# Antibody Fv variants against an ASCH domain-containing protein

The target is an ASCH domain-containing protein from Levilactobacillus.

Target sequence: MTTTQMKLAADQFDLMAAGTKTIEIRLHDPKRQAIQVGDTIRFVNLANASQVLDKPVRGYRLFPTFAALYQAYSPVSVGSQPTDSVAQMVQATYTIYTPEQERRWGVMAIEV

Starting Fv, with heavy (HC) and light (LC) chains each numbered sequentially: VH: QITLKESGPTLVKPTQTLTLTCTVSGFSLTSYDVHWIRQPPGKALEWLGVIFKEGSKDYNAAFMSRLTITKDNSKNQVVLTMNNMDPVDTATYYCARFSLAYDGFDYWGQGTLVTVSS VL: DIQMTQSPSSLSASVGDRVTITCKASQDIESELAWYQQKPGKAPKLLIYDALTRYTGVPDRFSGSGYGTDFTFTISSLQPEDIATYFCQQDDLPPYTFGQGTKLEIK

Predicted structure:
């Protein structure tokens, strides 16, 4: 059992703290490949580093694409609006990650 | 194409206020945080502060008393204001975009050298 | 504040040489470390993030390693276009801090 630190944007941090957001989405890059069920993730509020939130890793799922991931979870659980479509969420995600990174690493849904 | 460009005066007298503008293109200030970082000649880069996409700010405590960062999302501009300039503040000033995907500054402006002297 | 100590401050090497630069953090920053390249008169470019992962488009000859406080950046076979200053940066806690840089020259 280990602790991994990860940053969250302030709005996503607040949703996770409220218990509304239960799924964190990342590329399955080397740092995330080390995450195991039972580990603790220490989420740090990017806008206020003194605010942290420790969450156990309850599980995770791997997907080849963000689209496949978003089809598997409700928008609210991933920190999106209830009315957001998969296409809208994928488009927003591509402002952060590139399709090349998606192909290279795949996508990880971390259940917390 | 993602770009950032710093503009403003290159020469400032001691005690004067420096105002620099970072003009961004290819991304929205409502989607990304923008940071100010400076490099005194021959010395390490120094992080000055950030304005977050939602409009909140965080400043390096060493500069907090004389530093203000603001932005205008519709003009794609982030503004640094630093009061009471001193010759030790002579540096190249950069604005840069931070990426949570990379945990790093993925795009930087070319920088502008500001000289503080009488 | 977390201090980043980088060595050497300058380095001269031949094309094809293996080049190694080190960076030491004043406290445990886990893997929260990035490496940048800055060519004269140009903006810095991100090369390595999370201590060991190459940024998109970065050639395979560039690599990073380390965890905790001691980090290493390596150019496996130096090329002429690699003339630059290289610096590390911790992104664990604000204020984010940088190493003083290593100026790399080709002899």

Every structure and binding outcome here comes from a computed prediction of the interface, not from measurement.

## Step 1

HC D33Y + A101V underperforms the starting design in silico. An acid in CDR-H1 becomes aromatic, and a small CDR-H3 residue becomes branched. Neither design has a reliable pose, so contacts cannot explain the loss.

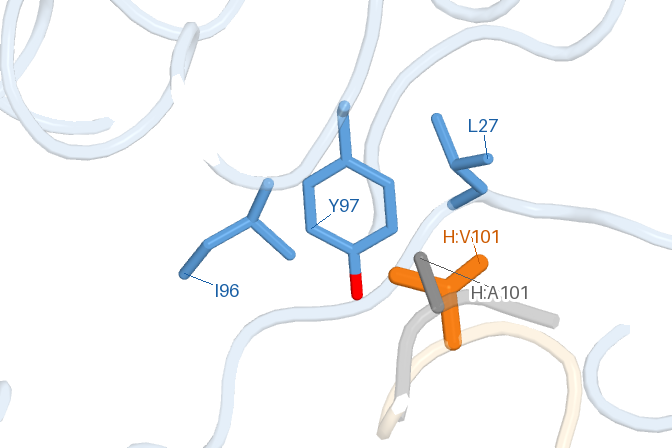
HC A101V beside target L27, I96 and Y97, with the old side chain gray, the new one orange and target residues blue. Here and below, any dashes link polar atoms that lie close in one sampled model; the description keeps to bonds found in a majority of the models.

## Step 2

HC A101K + D103L gives weaker predicted binding than the start. Adding a lysine and removing an aspartate makes CDR-H3 more positive, and the Fv's placement stays uncertain.

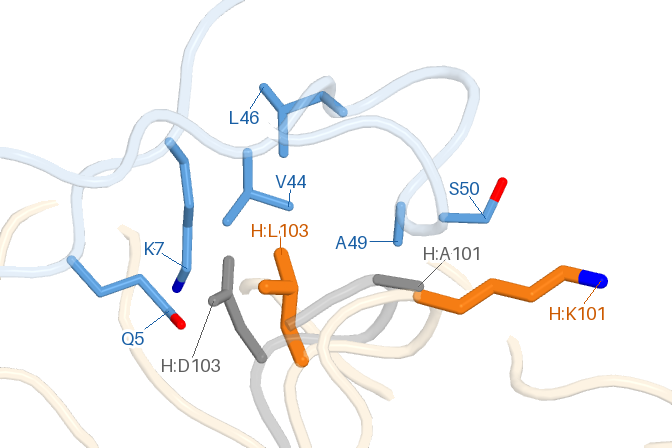
HC A101K + D103L with target Q5, K7, V44, L46, A49 and S50, the old binder overlaid on the new pose.

## Step 3

HC Y102K + D103Y is predicted to be damaging relative to the start. CDR-H3 again loses an acid and gains a base, while its tyrosine moves along by one position. No dependable pose emerges.

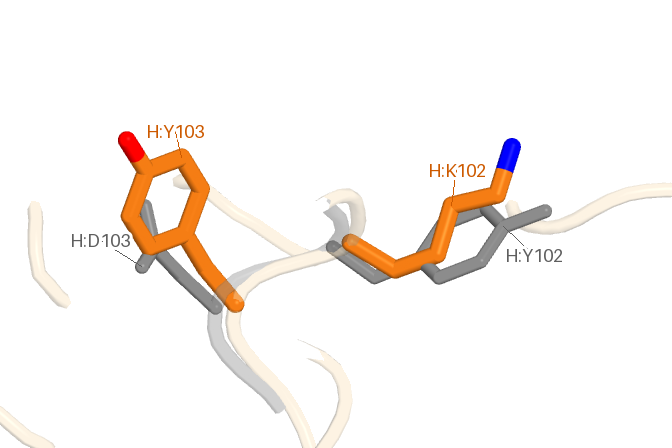
HC Y102K + D103Y, the old binder overlaid on the new pose, with no target residue near enough to draw.

## Step 4

HC E54D + LC T56S + LC P94E underperforms the start in silico. The first two substitutions trim side chains in CDR-H2 and CDR-L2, and the third replaces a rigid CDR-L3 proline with an acid. The models are too uncertain to show which matters.

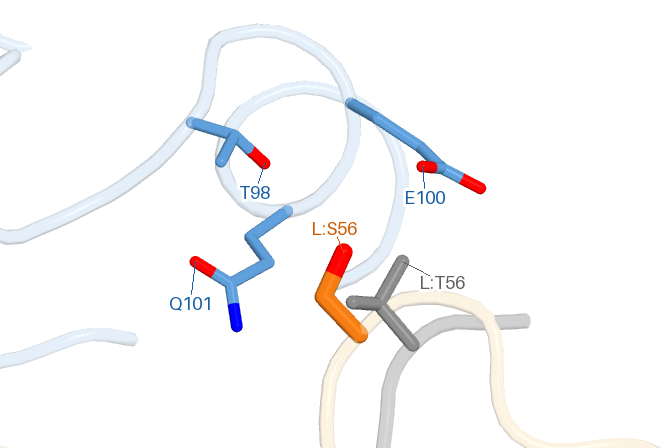
LC T56S with target T98, E100 and Q101.

## Step 5

With HC A101R + LC Y96T, predicted binding is weaker than for the start. CDR-H3 gains a long, basic side chain and CDR-L3 loses an aromatic ring, still without a settled binding mode.

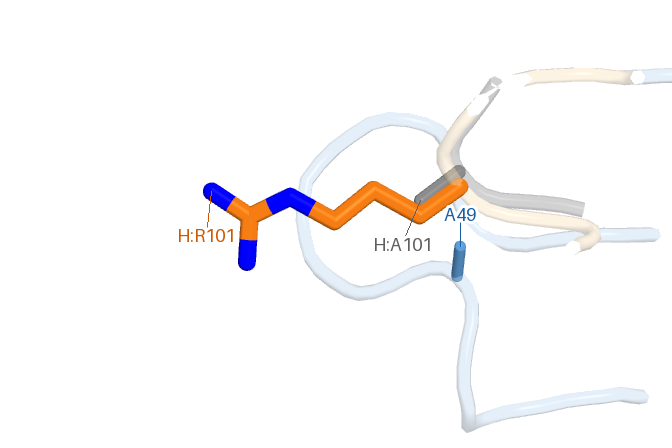
HC A101R near target A49, the old binder overlaid on the new pose.

## Step 6

HC A101K + LC T53S + LC D92E is predicted to be damaging compared with the start. The LC substitutions are conservative, which casts suspicion on the lysine, but no trustworthy pose supports that inference.

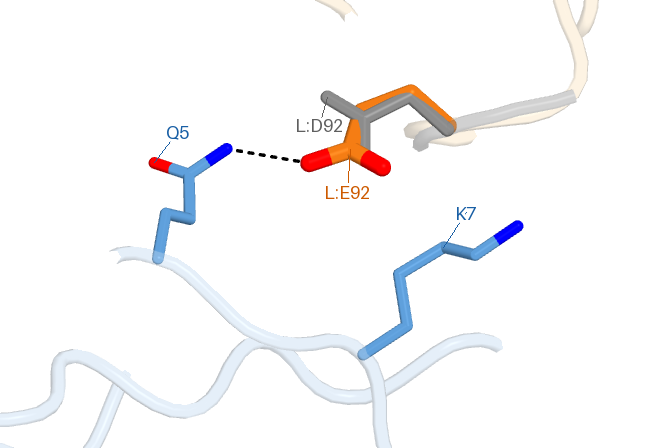
LC D92E with target Q5 and K7, the old binder overlaid on the new pose.

## Step 7

HC K53V + LC Y49L weakens predicted binding relative to the start. Aliphatic side chains replace a CDR-H2 lysine and a framework tyrosine. The pose remains unresolved, as does the cause.

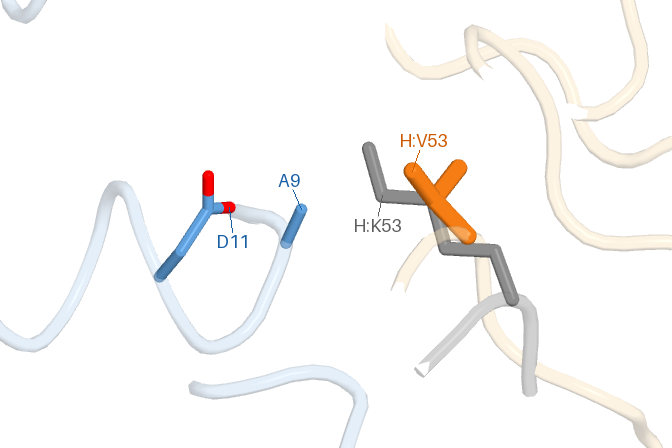
HC K53V with target A9 and D11.

## Step 8

LC E30A + L52T + P94T underperforms in silico, leaving the start as the best design so far. Each LC CDR receives a small side chain, and the Fv still cannot be placed reliably.

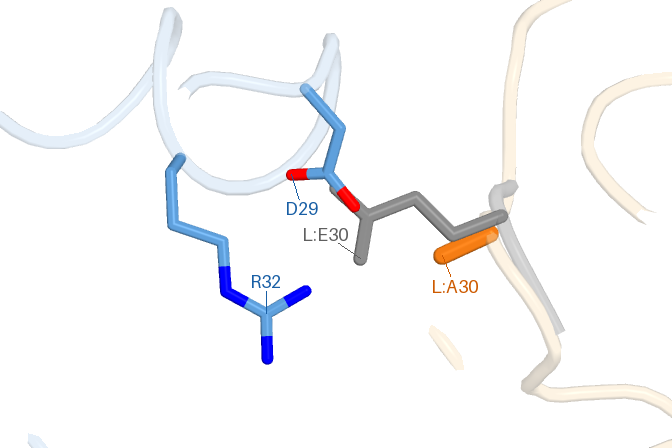
LC E30A with target D29 and R32, the old binder overlaid on the new pose.

## Step 9

HC F52W + LC E30S + LC D91I is predicted to be advantageous over the start and is carried forward. A credible pose now appears. HC W52 in CDR-H2 rests against target loop residues L46 and A47, a nonpolar surface suited to a broad indole ring. LC I91 in CDR-L3 makes a backbone hydrogen bond to target K7, and LC S30 in CDR-L1 grazes target Q5 on the same strand.

The larger ring may help, as may the removal of two acids, but their effects cannot be separated. A backbone bond does not itself explain a preference for isoleucine.

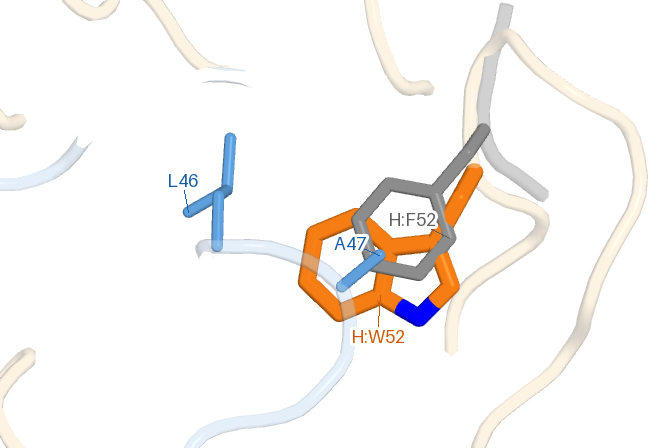
HC F52W with target L46 and A47.

## Step 10

HC Y32H + LC D92N makes predicted binding much stronger and becomes the best design so far. In CDR-H1, HC Y32 hydrogen-bonds to the backbone of target T95, whereas the smaller histidine packs against neighbouring I96. In CDR-L3, LC D92 hydrogen-bonds to target Q5, which the asparagine only brushes.

Elsewhere, LC E32 picks up a hydrogen bond to target Q5, and LC L52 settles against target P30. The gain may therefore reflect better seating of the whole Fv.

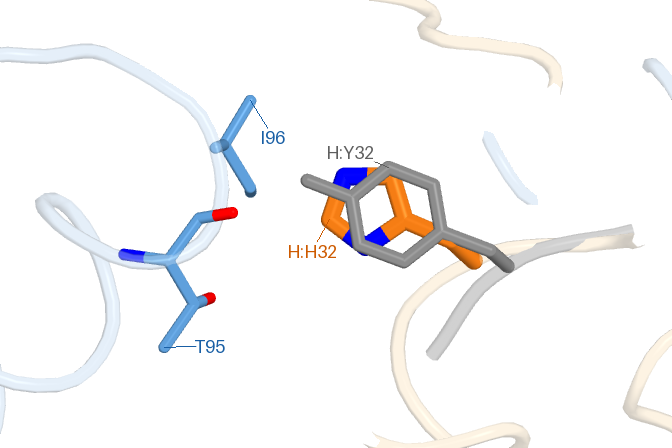
HC Y32H with target T95 and I96.

## Step 11

LC Y49F + I91V is predicted to be severely damaging against the step 10 design. Beforehand, framework residue LC Y49 lightly contacts target D29 and W105, and LC I91 makes the backbone bond to target K7. Removing just a hydroxyl and one carbon leaves no reliable pose. Either side chain may support the shape of the binding surface more than its contacts suggest.

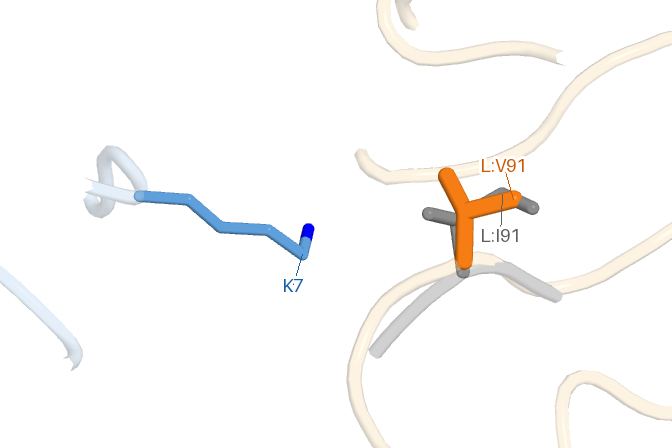
LC I91V with target K7, the variant overlaid on the earlier design's pose.

## Step 12

HC E54T + A101R greatly underperforms the step 10 design in silico. In that design, HC E54 skims target A10 and A47, while HC A101 nestles against target I96 and Y97. The variant has no dependable pose. Arginine is plausibly too large for the alanine's site, consistent with the earlier losses involving valine, lysine and arginine, although none isolates this position.

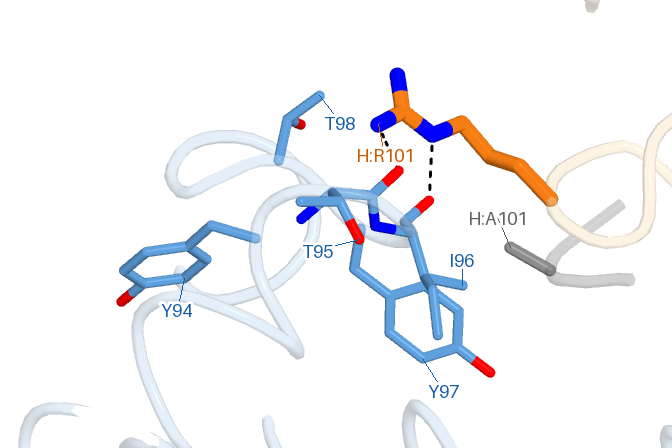
HC A101R with target Y94, T95, I96, Y97 and T98.

## Step 13

For HC L100M + LC Y96N, predicted binding is far weaker than for the step 10 design. Methionine in CDR-H3 keeps the leucine's packing against target K7, A9 and L46 and adds L8. In CDR-L3, asparagine loses the tyrosine's slight contact with target K7 and L46. Methionine's flexibility may carry a cost, or the tyrosine may brace nearby loops, but the contacts alone do not explain so large a drop.

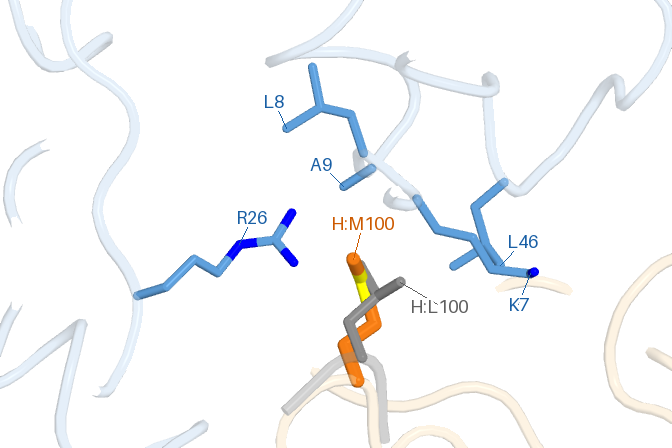
HC L100M with target K7, L8, A9, R26 and L46.

## Step 14

HC K53W + LC S31E is predicted to be highly damaging, so step 10 remains the best design so far. HC K53 sits at the fringe of target A9 and D11, whereas tryptophan packs against A10 and D11. LC S31 just reaches target K31, whereas glutamate packs against it and forms a salt bridge.

These richer contacts do not account for the loss. Possibly the target's acidic D11 prefers a lysine nearby, or another acid beside LC E32 is unfavorable.

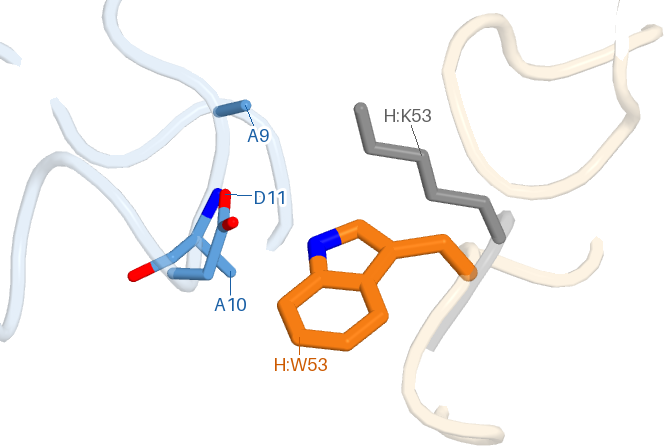
HC K53W with target A9, A10 and D11.

## Step 15

HC S31T + F98Y outperforms the step 10 design in silico, and both substitutions are kept. HC residue 31 in CDR-H1 grazes target T95 before and after, and either ring at HC 98 in CDR-H3 lies against target L46. Meanwhile, HC L100 loses its packing against target A9 and L46. The added methyl and hydroxyl may adjust loop shape, but no new contact explains the gain.

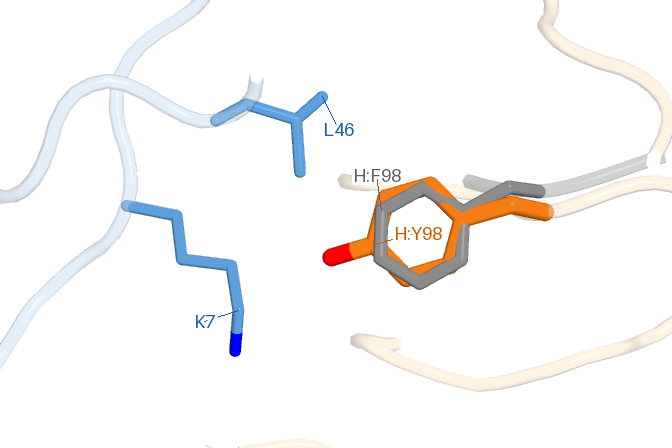
HC F98Y with target K7 and L46.

## Step 16

HC W52F + HC Y98F + LC T53S leaves predicted binding much weaker than for the step 15 design. Both phenylalanines retain the earlier packing around target L46, and HC F98 also reaches target K7. In CDR-L2, LC T53 packs against target P30 and W105, but serine keeps only a glancing contact with P30.

The salt bridges from HC D103 to target K7 and from LC D50 to target R32 disappear. These losses may outweigh the gains, which include a hydrogen bond from HC H32 to the target T95 backbone and relief of repulsion between LC D50 and target D29.

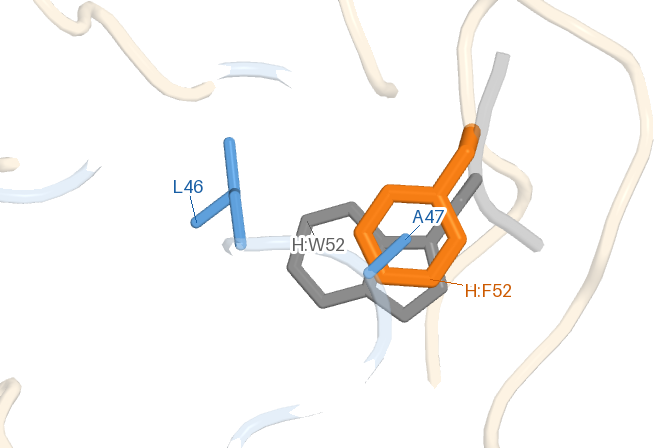
HC W52F with target L46 and A47.

## Step 17

HC Y98W + HC Y102M + LC S31R underperforms the step 15 design by a wide margin in silico. Tryptophan keeps contact with target L46 and adds K7. Methionine, however, gives up the tyrosine's hydrogen bond and packing with target Q101. Arginine loses the serine's hydrogen bond to target K31, perhaps through charge repulsion, and finds no steady partner.

Target K7 also loses HC L100 packing and the HC D103 salt bridge, possibly crowded out by the tryptophan. New contacts with target T95 and D11 apparently do not compensate.

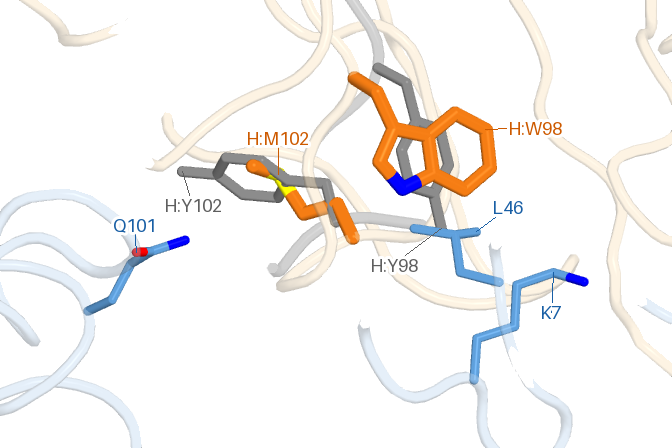
HC Y98W + Y102M with target K7, L46 and Q101.

## Step 18

HC H32V + LC T53W is predicted to be strongly damaging relative to the step 15 design. There, HC H32 only brushes target T95, whereas valine packs against I96. Tryptophan at LC 53 keeps target P30 but trades W105 for K31.

Despite added contacts with target T95 and D11, HC A101 loses its packing against target I96, and LC D50 loses its salt bridge to target R32. The bulky indole may be shifting the Fv.

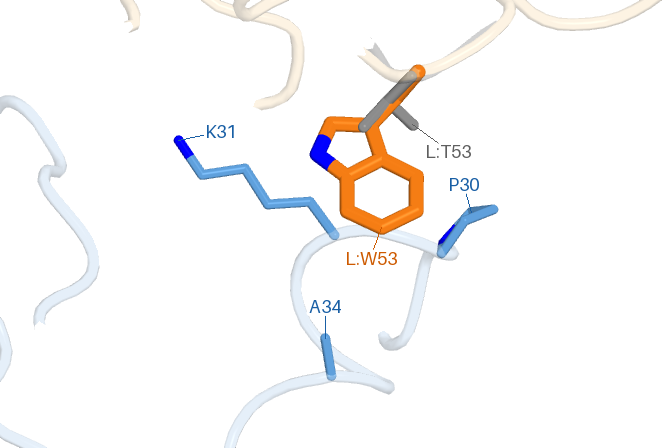
LC T53W with target P30, K31 and A34, the old binder overlaid on the new pose.

## What the target wants from a binder

The best design overall comes from step 15, with far stronger predicted binding than the start. It carries HC S31T + Y32H + F52W + F98Y and LC E30S + D91I + D92N.

Final sequence: VH: QITLKESGPTLVKPTQTLTLTCTVSGFSLTTHDVHWIRQPPGKALEWLGVIWKEGSKDYNAAFMSRLTITKDNSKNQVVLTMNNMDPVDTATYYCARYSLAYDGFDYWGQGTLVTVSS VL: DIQMTQSPSSLSASVGDRVTITCKASQDISSELAWYQQKPGKAPKLLIYDALTRYTGVPDRFSGSGYGTDFTFTISSLQPEDIATYFCQQINLPPYTFGQGTKLEIK

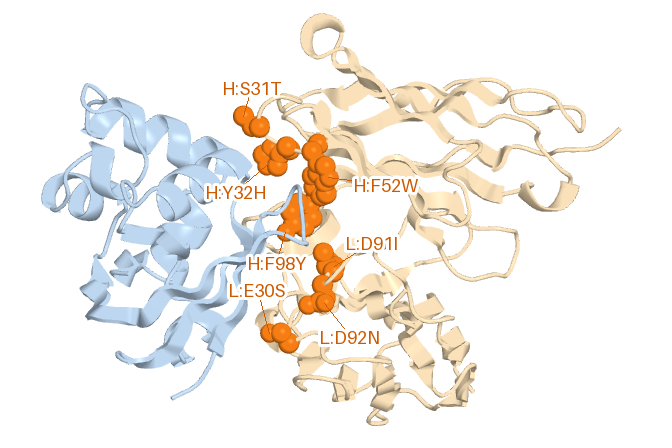
The final complex, with the target pale blue, the binder pale orange and side chains that differ from the start as orange spheres.

The predictions favor aromatic packing around target L46, from HC W52 and Y98, and a small residue at HC 101 against target I96 and Y97. HC Y102 supplies both packing and a hydrogen bond at target Q101, while compact LC T53 fits against target P30 and W105.

They also favor acids placed to meet the target's basic residues. Target K7 forms salt bridges with HC D103 and LC E32, supported by HC L100 packing and the LC I91 backbone bond. LC D50 pairs with target K31 and R32, and small, polar LC S31 hydrogen-bonds to that lysine. Like charges remain close at LC D50 and target D29, and at LC R54 and target R104; neither binder position is varied here.

The predictions argue against enlarging HC A101, charging LC S31, resizing LC T53, trimming LC Y49 and I91 together, or gaining contacts at the expense of the salt bridges to target K7 and R32. Because every step combines substitutions, each of these single-position preferences is an inference.